The target is the acetyltransferase YafP from Erwinia.

Target sequence: MEMIIRRYLPADFPQVIAVFRRAIRSISARDYSQQQTDAWSQADPDELRRRLDSSDVWVASHDNIIAGFTNLEAGGYLDLLFTDPEYQRNGVATLLLDKLERAAIEKGLTHIMTEASITAKPFFMQRGYQLVEQQSVVVRGQEFINFRMRKPLLSLG

Starting nanobody, numbered sequentially along the chain: QVQLQESGGGLVQPGGSLRLSCSASGSSISDYTVGWYRQALGKQRELVANIGANGITYYIDSVKGRFTISRDNAKNMVYLQMNSLKPEDTAVYFCNARKSGLFFFYETEDYWGQGTQVTVSS

Structure prediction before any mutation:
């Protein structure tokens, strides 16, 4: 059985938003309160769809089940990277990030910017993203700390 | 904790085959996701193939049908069978073992081998 990384299609949206919500609900209380994860997981479907429709989006698919997704906005901004807890120990986040970074290099981008959650920060740091600043954002009445991070990309020469 | 050593690289003619091995020591890799990466001179390191703890595989498009990743957890080994080799496959090949942290199942334990050279010359 083979996993594939492919471009997102609008028909994927029901699975994508379900993955988004399951991933957030699986967060340990160590990083976020229940109130925070409830607020974050209640994303407006129309807003999420618009964010996906306006960017380059990839999904990880196994046996027609979406295992994760990520997107790259114009200019090199990584907006979303989420994986389904049912696919743990398959490296889905790394596969998606590697695909996104390859696409960024092919587009001639010199760096990638992202805003990492507390939970995702170590993952990005391990992969060469450097902290630019810590910031606070409000999502549906709950305050979140996130981290602006930047990764320089090797030019093609 | 986990140490990785690649072997099996070498010089081969186009159309030839090589089998790379990744030997793990220090701890079992049975719970790890293992990938093969390659880096050509002056280029970004790139993923080539990946195998999850449950045996689910992934390949980049340029190697599909030519390369096969496999694992033998009893021997603490991961392999990359490379067939129909092309000059553009020339690179240093690295083995990487990753394990998820506690949250969002992001991979936060990350170990690399030293690499093995593969050269495909016409």
């Amino acid at each position: 059985m083979e996993m594939i990384i492919r471009r997102y299609l609008p028909a994927d949206f029901p699975q994508v938003i379900a993955v988004f919500r399951r991933a957030i609900r699986s967060i340990s209380a160590r990083d976020y309160s229940q109130q925070q994860t409830d607020a974050w997981s209640q994303a407006d479907p129309d807003e999420l769809r618009r964010r996906l429709d306006s960017s380059d989006v990839w999904v990880a698919s196994h046996d027609n089940i979406i295992a994760g997704f990520t997107n790259l906005e114009a200019g090199g901004y990584l907006d979303l990277l989420f994986t389904d807890p049912e696919y743990q120990r398959n490296g889905v986040a790394t596969l998606l990030l590697d695909k996104l970074e390859r696409a960024a290099i092919e587009k001639g981008l010199t760096h990638i910017m992202t805003e990492a959650s507390i939970t995702a920060k170590p993952f990005f740091m391990q992969r060469g993203y450097q902290l630019v600043e810590q910031q606070s954002v409000v999502v549906r009445g709950q305050e979140f700390i996130n981290f602006r991070m930047r990764k320089p990309l090797l030019s093609l020469g | 904790q986990v140490q990785l050593q690649e072997s099996g690289g070498g010089l081969v003619q186009p159309g030839g085959s090589l089998r790379l091995s990744c030997s793990a020591s220090g701890s079992s890799i049975s719970d790890y996701t293992v990938g093969w990466y390659r880096q050509a001179l002056g280029k970004q390191r790139e993923l080539v193939a990946n195998i999850g703890a449950n045996g689910i595989t992934y390949y980049i498009d340029s190697v599909k049908g030519r390369f096969t990743i496999s694992r033998d957890n009893a021997k603490n080994m991961v392999y990359l069978q490379m067939n129909s080799l092309k000059p553009e496959d020339t690179a240093v090949y690295f083995c990487n073992a990753r394990k998820s942290g506690l949250f969002f199942f992001y991979e936060t334990e990350d170990y690399w081998g030293q690499g093995t050279q593969v050269t495909v010359s016409s």

All structures and binding effects described here come from computation, not from laboratory measurement.

## Candidate 1: position 107

With glutamine in place of the binder's Glu107, binding is predicted to be worse. This CDR3 glutamate hydrogen-bonds to target Thr94 and to the backbone of Gly91 and Thr94, while its own backbone bonds to Arg127. The variant cannot be placed reliably. Glutamine is similar in size but neutral, which suggests that the network needs a carboxylate.

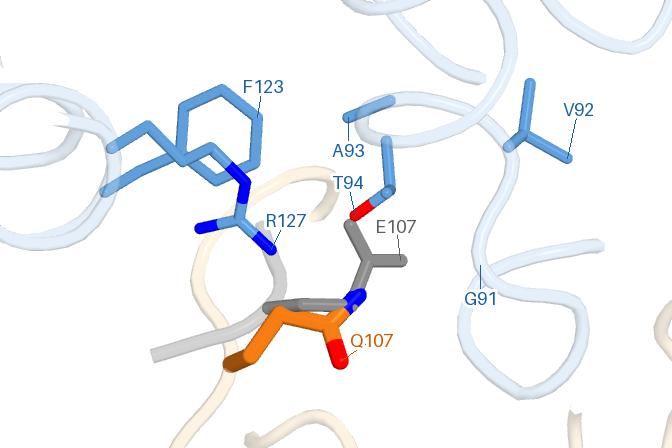
Glutamine (orange) in place of Glu107 (gray), with target residues including Gly91, Thr94 and Arg127 in blue. The close-ups each come from a single predicted structure, whose polar contacts are dashed; the text follows the consensus of the predictions, so the two can differ.

## Candidate 2: positions 52 and 58

With glutamine in place of Gly52 and alanine in place of Tyr58, both in CDR2, affinity in silico declines relative to the current lead, still the starting design. Gly52 only grazes target Arg89 and Asn90, while Tyr58 lies against Ile5 and Leu95. No dependable binding arrangement emerges, and either edit could be responsible.

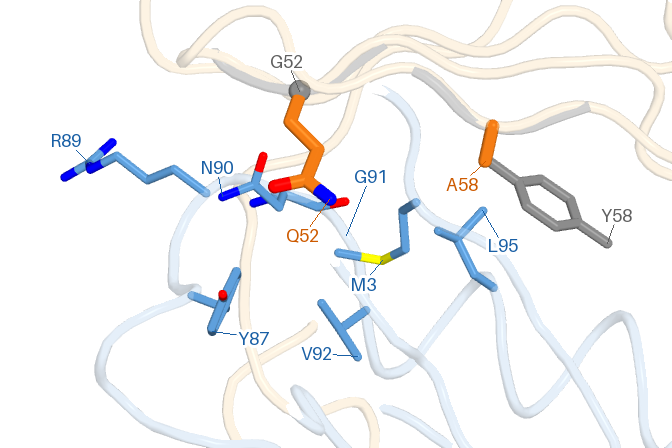
Glutamine in place of Gly52 and alanine in place of Tyr58, overlaid on the earlier pose, with target Arg89, Asn90 and Leu95.

## Candidate 3: position 58

With alanine in place of Tyr58 alone, the binder's predicted hold loosens. The placement is again uncertain, so this edit is harmful by itself. A methyl group probably cannot cover target Ile5 and Leu95 as the aromatic ring does.

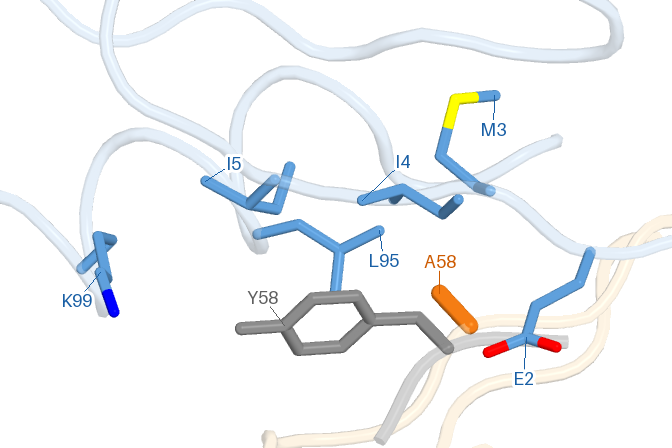
Alanine in place of Tyr58, with target Met3, Ile4, Ile5 and Leu95.

## Candidate 4: position 107

With glycine in place of Glu107, the target is expected to be bound less well than by the current lead. The model settles on no clear complex. Glycine has no side chain to bond with target Gly91 and Thr94, and may also make CDR3 more flexible.

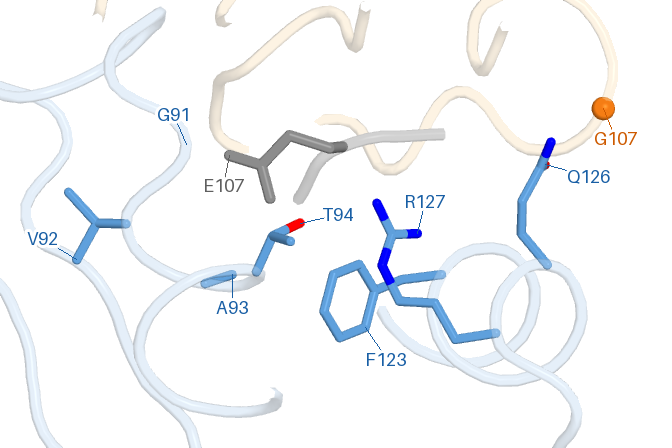
Glycine in place of Glu107, overlaid on the earlier pose, with target Gly91, Thr94 and Arg127.

## Candidate 5: position 50

The variant with phenylalanine in place of Asn50 seems, by computation, to bind less strongly than the current lead. This CDR2 asparagine hydrogen-bonds to the backbone of target Asn90 and touches Leu95. A phenyl ring cannot make that bond, which may be why the variant finds no convincing fit.

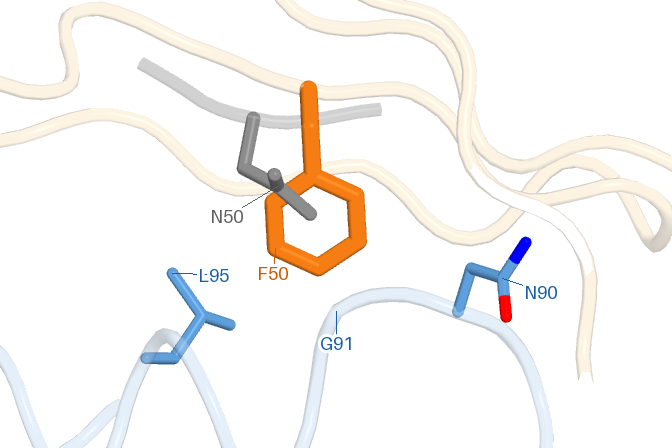
Phenylalanine in place of Asn50, with target Asn90, Gly91 and Leu95.

## Candidate 6: position 98

With isoleucine in place of the binder's Arg98, predicted affinity rises above the current lead's. Both side chains rest against target Thr94 from CDR3, but arginine also puts a positive charge near target Arg127. Removing it may help in this setting, though other contacts shift too: binder Lys43 reaches target Gly157, Phe105 leaves Gln88, and Glu107 loses its bond to Gly91. This variant becomes the lead.

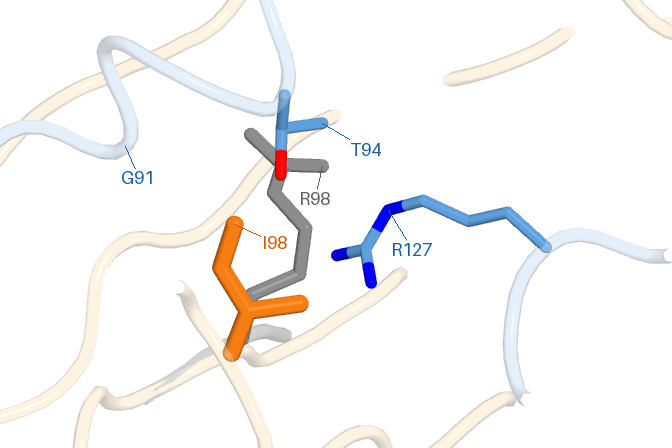
Isoleucine in place of Arg98, with target Gly91, Thr94 and Arg127.

## Candidate 7: positions 31 and 109

If leucine is put in place of the binder's Asp31 and alanine in place of Glu109, the model expects poorer binding. In CDR1, a salt bridge to target Arg89 gives way to simple contact. Glu109 has no stable partner, and alanine only brushes Gln126. Binder Phe103 also leaves target Ser28. The lost salt bridge is the likeliest cause, although neither edit is tested alone.

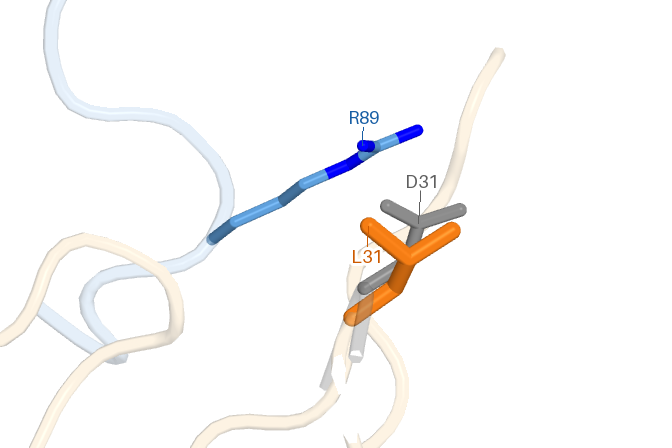
Leucine in place of Asp31, with target Arg89.

## Candidate 8: position 104

In silico, serine in place of Phe104 greatly improves affinity over the current lead. The CDR3 ring leans on target Thr119, whereas serine only skims Thr119 and Gln88. Elsewhere, binder Asn54 gains a hydrogen bond to target Asn90, and Thr108 meets Phe123. Shedding bulk may let the loops settle better, since serine itself contributes little contact. The edit is carried forward.

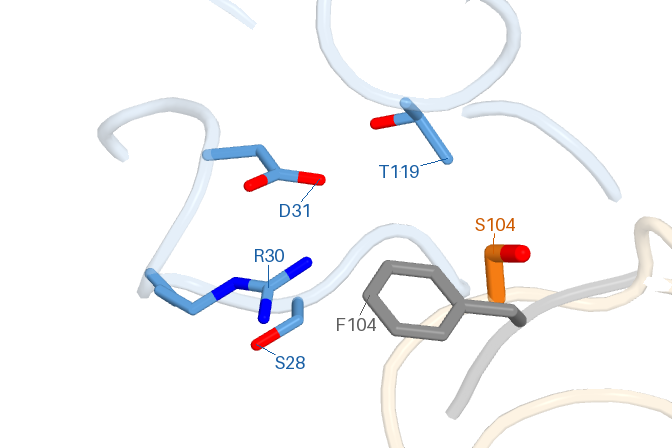
Serine in place of Phe104, with target Ser28, Arg30, Asp31 and Thr119.

## Candidate 9: positions 33 and 52

With asparagine in place of Thr33 and valine in place of Gly52, the modelled grip weakens. Thr33, in CDR1, bonds to the backbone of target Arg89 and Gly91; asparagine keeps only the first bond. Valine adds contact with Asn90, but binder Asp31, Asn50 and Ala53 all lose polar links to this target loop. Together, the larger side chains probably crowd it.

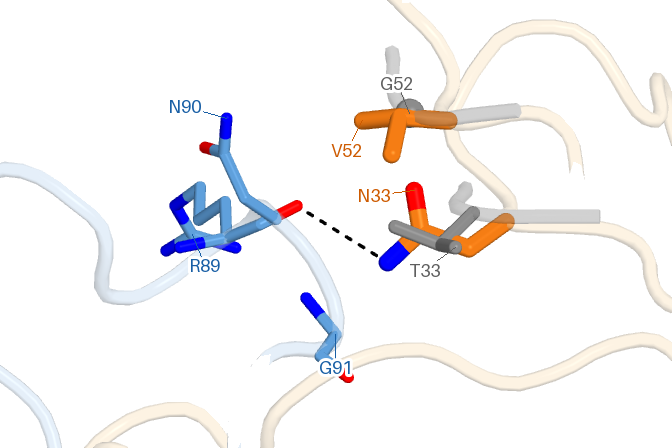
Asparagine in place of Thr33 and valine in place of Gly52, with target Arg89, Asn90 and Gly91.

## Candidate 10: position 56

With asparagine in place of Ile56, the target is predicted to be bound far worse than by the current lead. This CDR2 isoleucine nestles against target Met3 and His62, and without it the binder's position becomes uncertain. A polar amide is probably a poor substitute for that hydrophobic contact.

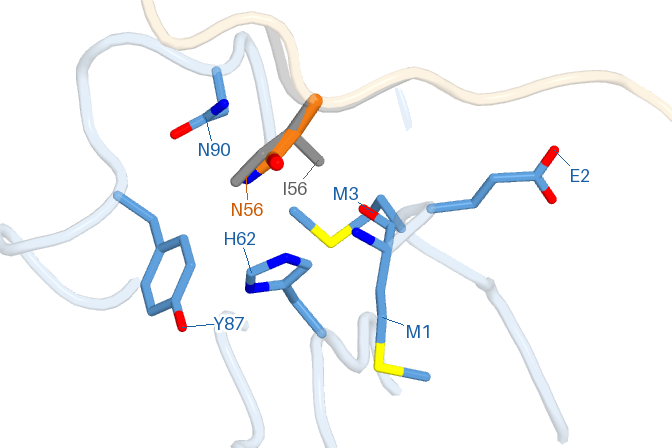
Asparagine in place of Ile56, overlaid on the earlier pose, with target Met1, Met3, His62 and Tyr87.

## Candidate 11: positions 33 and 105

The variant with serine in place of Thr33 and leucine in place of Phe105 appears in the model to bind more strongly than the current lead. Serine still touches target Asn90 but drops threonine's hydrogen bonds, and binder Asn54 loses its bond to Asn90. In CDR3, leucine keeps the contact with target Ala23, adds Pro85 and bonds through its backbone to Thr83, while the backbone of Ser104 bonds to Gln88. A closer CDR3 fit may outweigh the losses, but the credit cannot be divided. Both edits join the lead.

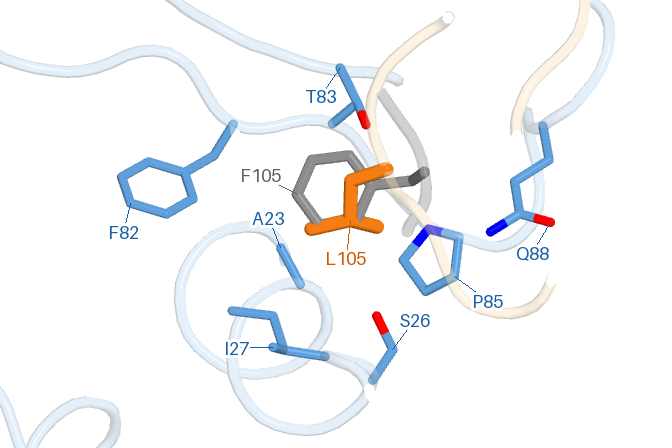
Leucine in place of Phe105, with target Ala23, Thr83, Pro85 and Gln88.

## Candidate 12: position 105

With methionine in place of Leu105, computed affinity stays about level with the current lead's. Methionine keeps the contact with target Ala23 and the backbone bond to Thr83, trading Pro85 for Ile27 and Phe82. This nonpolar patch seems to accept either side chain. Leucine stays.

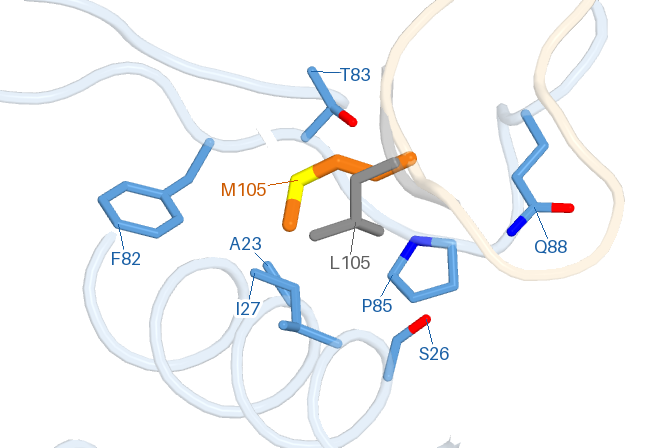
Methionine in place of Leu105, with target Ala23, Ile27, Phe82, Thr83 and Pro85.

## Candidate 13: positions 104 and 107

If phenylalanine is put in place of Ser104 and aspartate in place of Glu107, binding is expected to suffer. The ring touches target Ala23, Ile27 and Gln88, but the backbone bond to Gln88 disappears. Aspartate holds none of glutamate's contacts with Gly91, Ala93, Thr94 and Arg127, probably because it is one carbon shorter. Despite a few new contacts elsewhere, either edit could account for the decline.

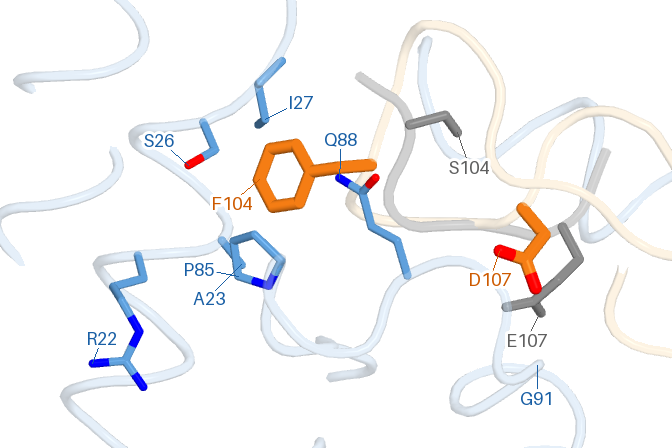
Phenylalanine in place of Ser104 and aspartate in place of Glu107, with target Ala23, Ile27, Gln88 and Gly91.

## Candidate 14: position 50

In silico, isoleucine in place of Asn50 lowers affinity relative to the current lead. It still touches target Leu95 but cannot bond to the backbone of Asn90. Binder Ser33 picks up bonds to that loop, while framework Gln44 and Leu47 lose interactions with target Ile105 and Asp98. As with phenylalanine, the missing amide is a plausible cause.

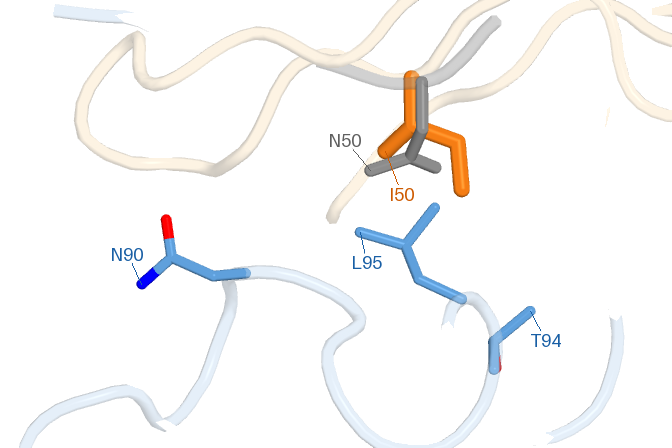
Isoleucine in place of Asn50, with target Asn90, Thr94 and Leu95.

## Candidate 15: position 108

With lysine in place of Thr108, the predicted hold loosens sharply. The backbone bond from this CDR3 position to target Gln126 survives, but lysine brings a positive charge close to target Arg30. The resulting repulsion may displace the loop, since binder Ser104 and Glu107 lose their backbone bonds to Gln88 and Arg127.

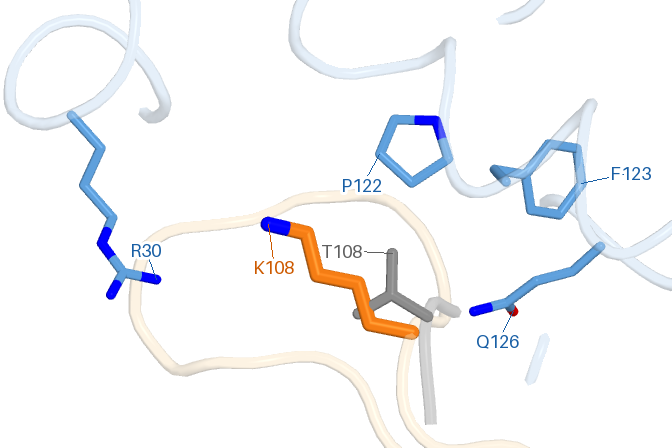
Lysine in place of Thr108, with target Arg30, Pro122, Phe123 and Gln126.

## Candidate 16: positions 98 and 102

With arginine in place of both Ile98 and Leu102 of the binder, the target is predicted to be bound better than by the current lead. Arg98 again touches target Thr94 and sits near Arg127, while position 102 has no lasting contact before or after. Binder Tyr37 gains a hydrogen bond to target Asp98 and Ile56 reaches Tyr87, but Leu47, Ser104 and Leu105 lose backbone bonds. These contacts do not explain the gain, and neither edit can claim it. The charge at position 98 is evidently tolerable here, and both edits are kept.

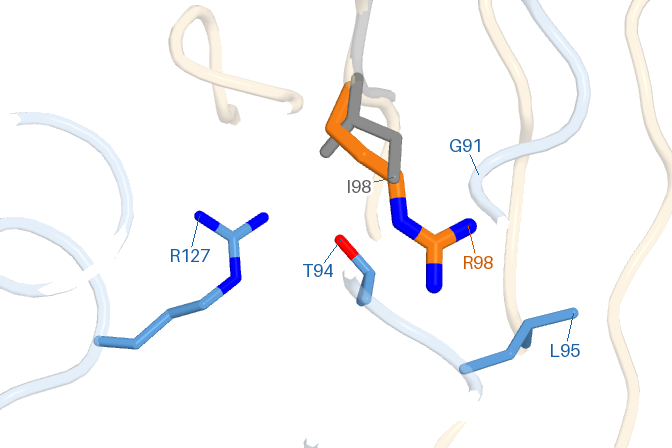
Arginine in place of Ile98, with target Gly91, Thr94, Leu95 and Arg127.

## The resulting design

Candidate 16 is the best overall, with a confidently modelled interface and far better predicted binding than the start. It carries serine in place of Thr33, arginine in place of Leu102, serine in place of Phe104 and leucine in place of Phe105.

Final sequence: QVQLQESGGGLVQPGGSLRLSCSASGSSISDYSVGWYRQALGKQRELVANIGANGITYYIDSVKGRFTISRDNAKNMVYLQMNSLKPEDTAVYFCNARKSGRFSLYETEDYWGQGTQVTVSS

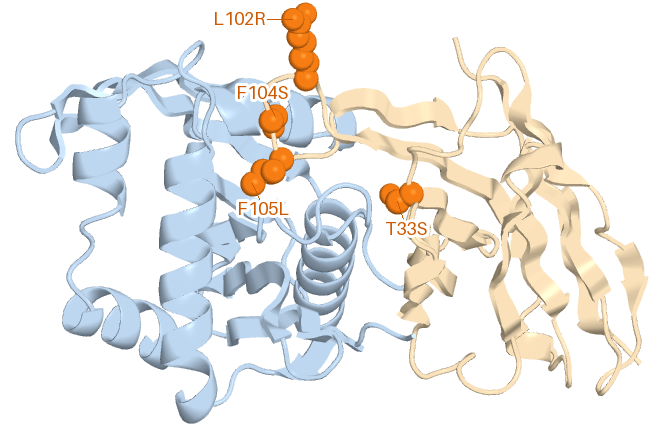
The final complex, with the target in pale blue, the binder in pale orange and side chains that differ from the start as orange spheres.

## What this target wants

The predictions favor precise polar partners for the target's Arg89 to Thr94 stretch: glutamate at binder position 107, asparagine at 50 and probably aspartate at 31. They also favor hydrophobic cover from Ile56 and Tyr58 over target Met3, Ile5 and Leu95. In CDR3, they prefer a small residue at 104 and accept leucine or methionine at 105, while position 98 depends on context.

Several untested binder contacts also carry the modelled interface. Tyr106 lies among target Leu81, Ala93, Thr119, Ala120 and Phe123, Asp110 pairs with target Arg127, and framework Tyr37 and Glu46 engage target Asp98 and Arg102.

The predictions argue against shortening or neutralizing Glu107, making position 50 hydrophobic, stripping hydrophobic surface from 56 or 58, enlarging 33 and 52 together, and placing a positive charge at 108 near target Arg30.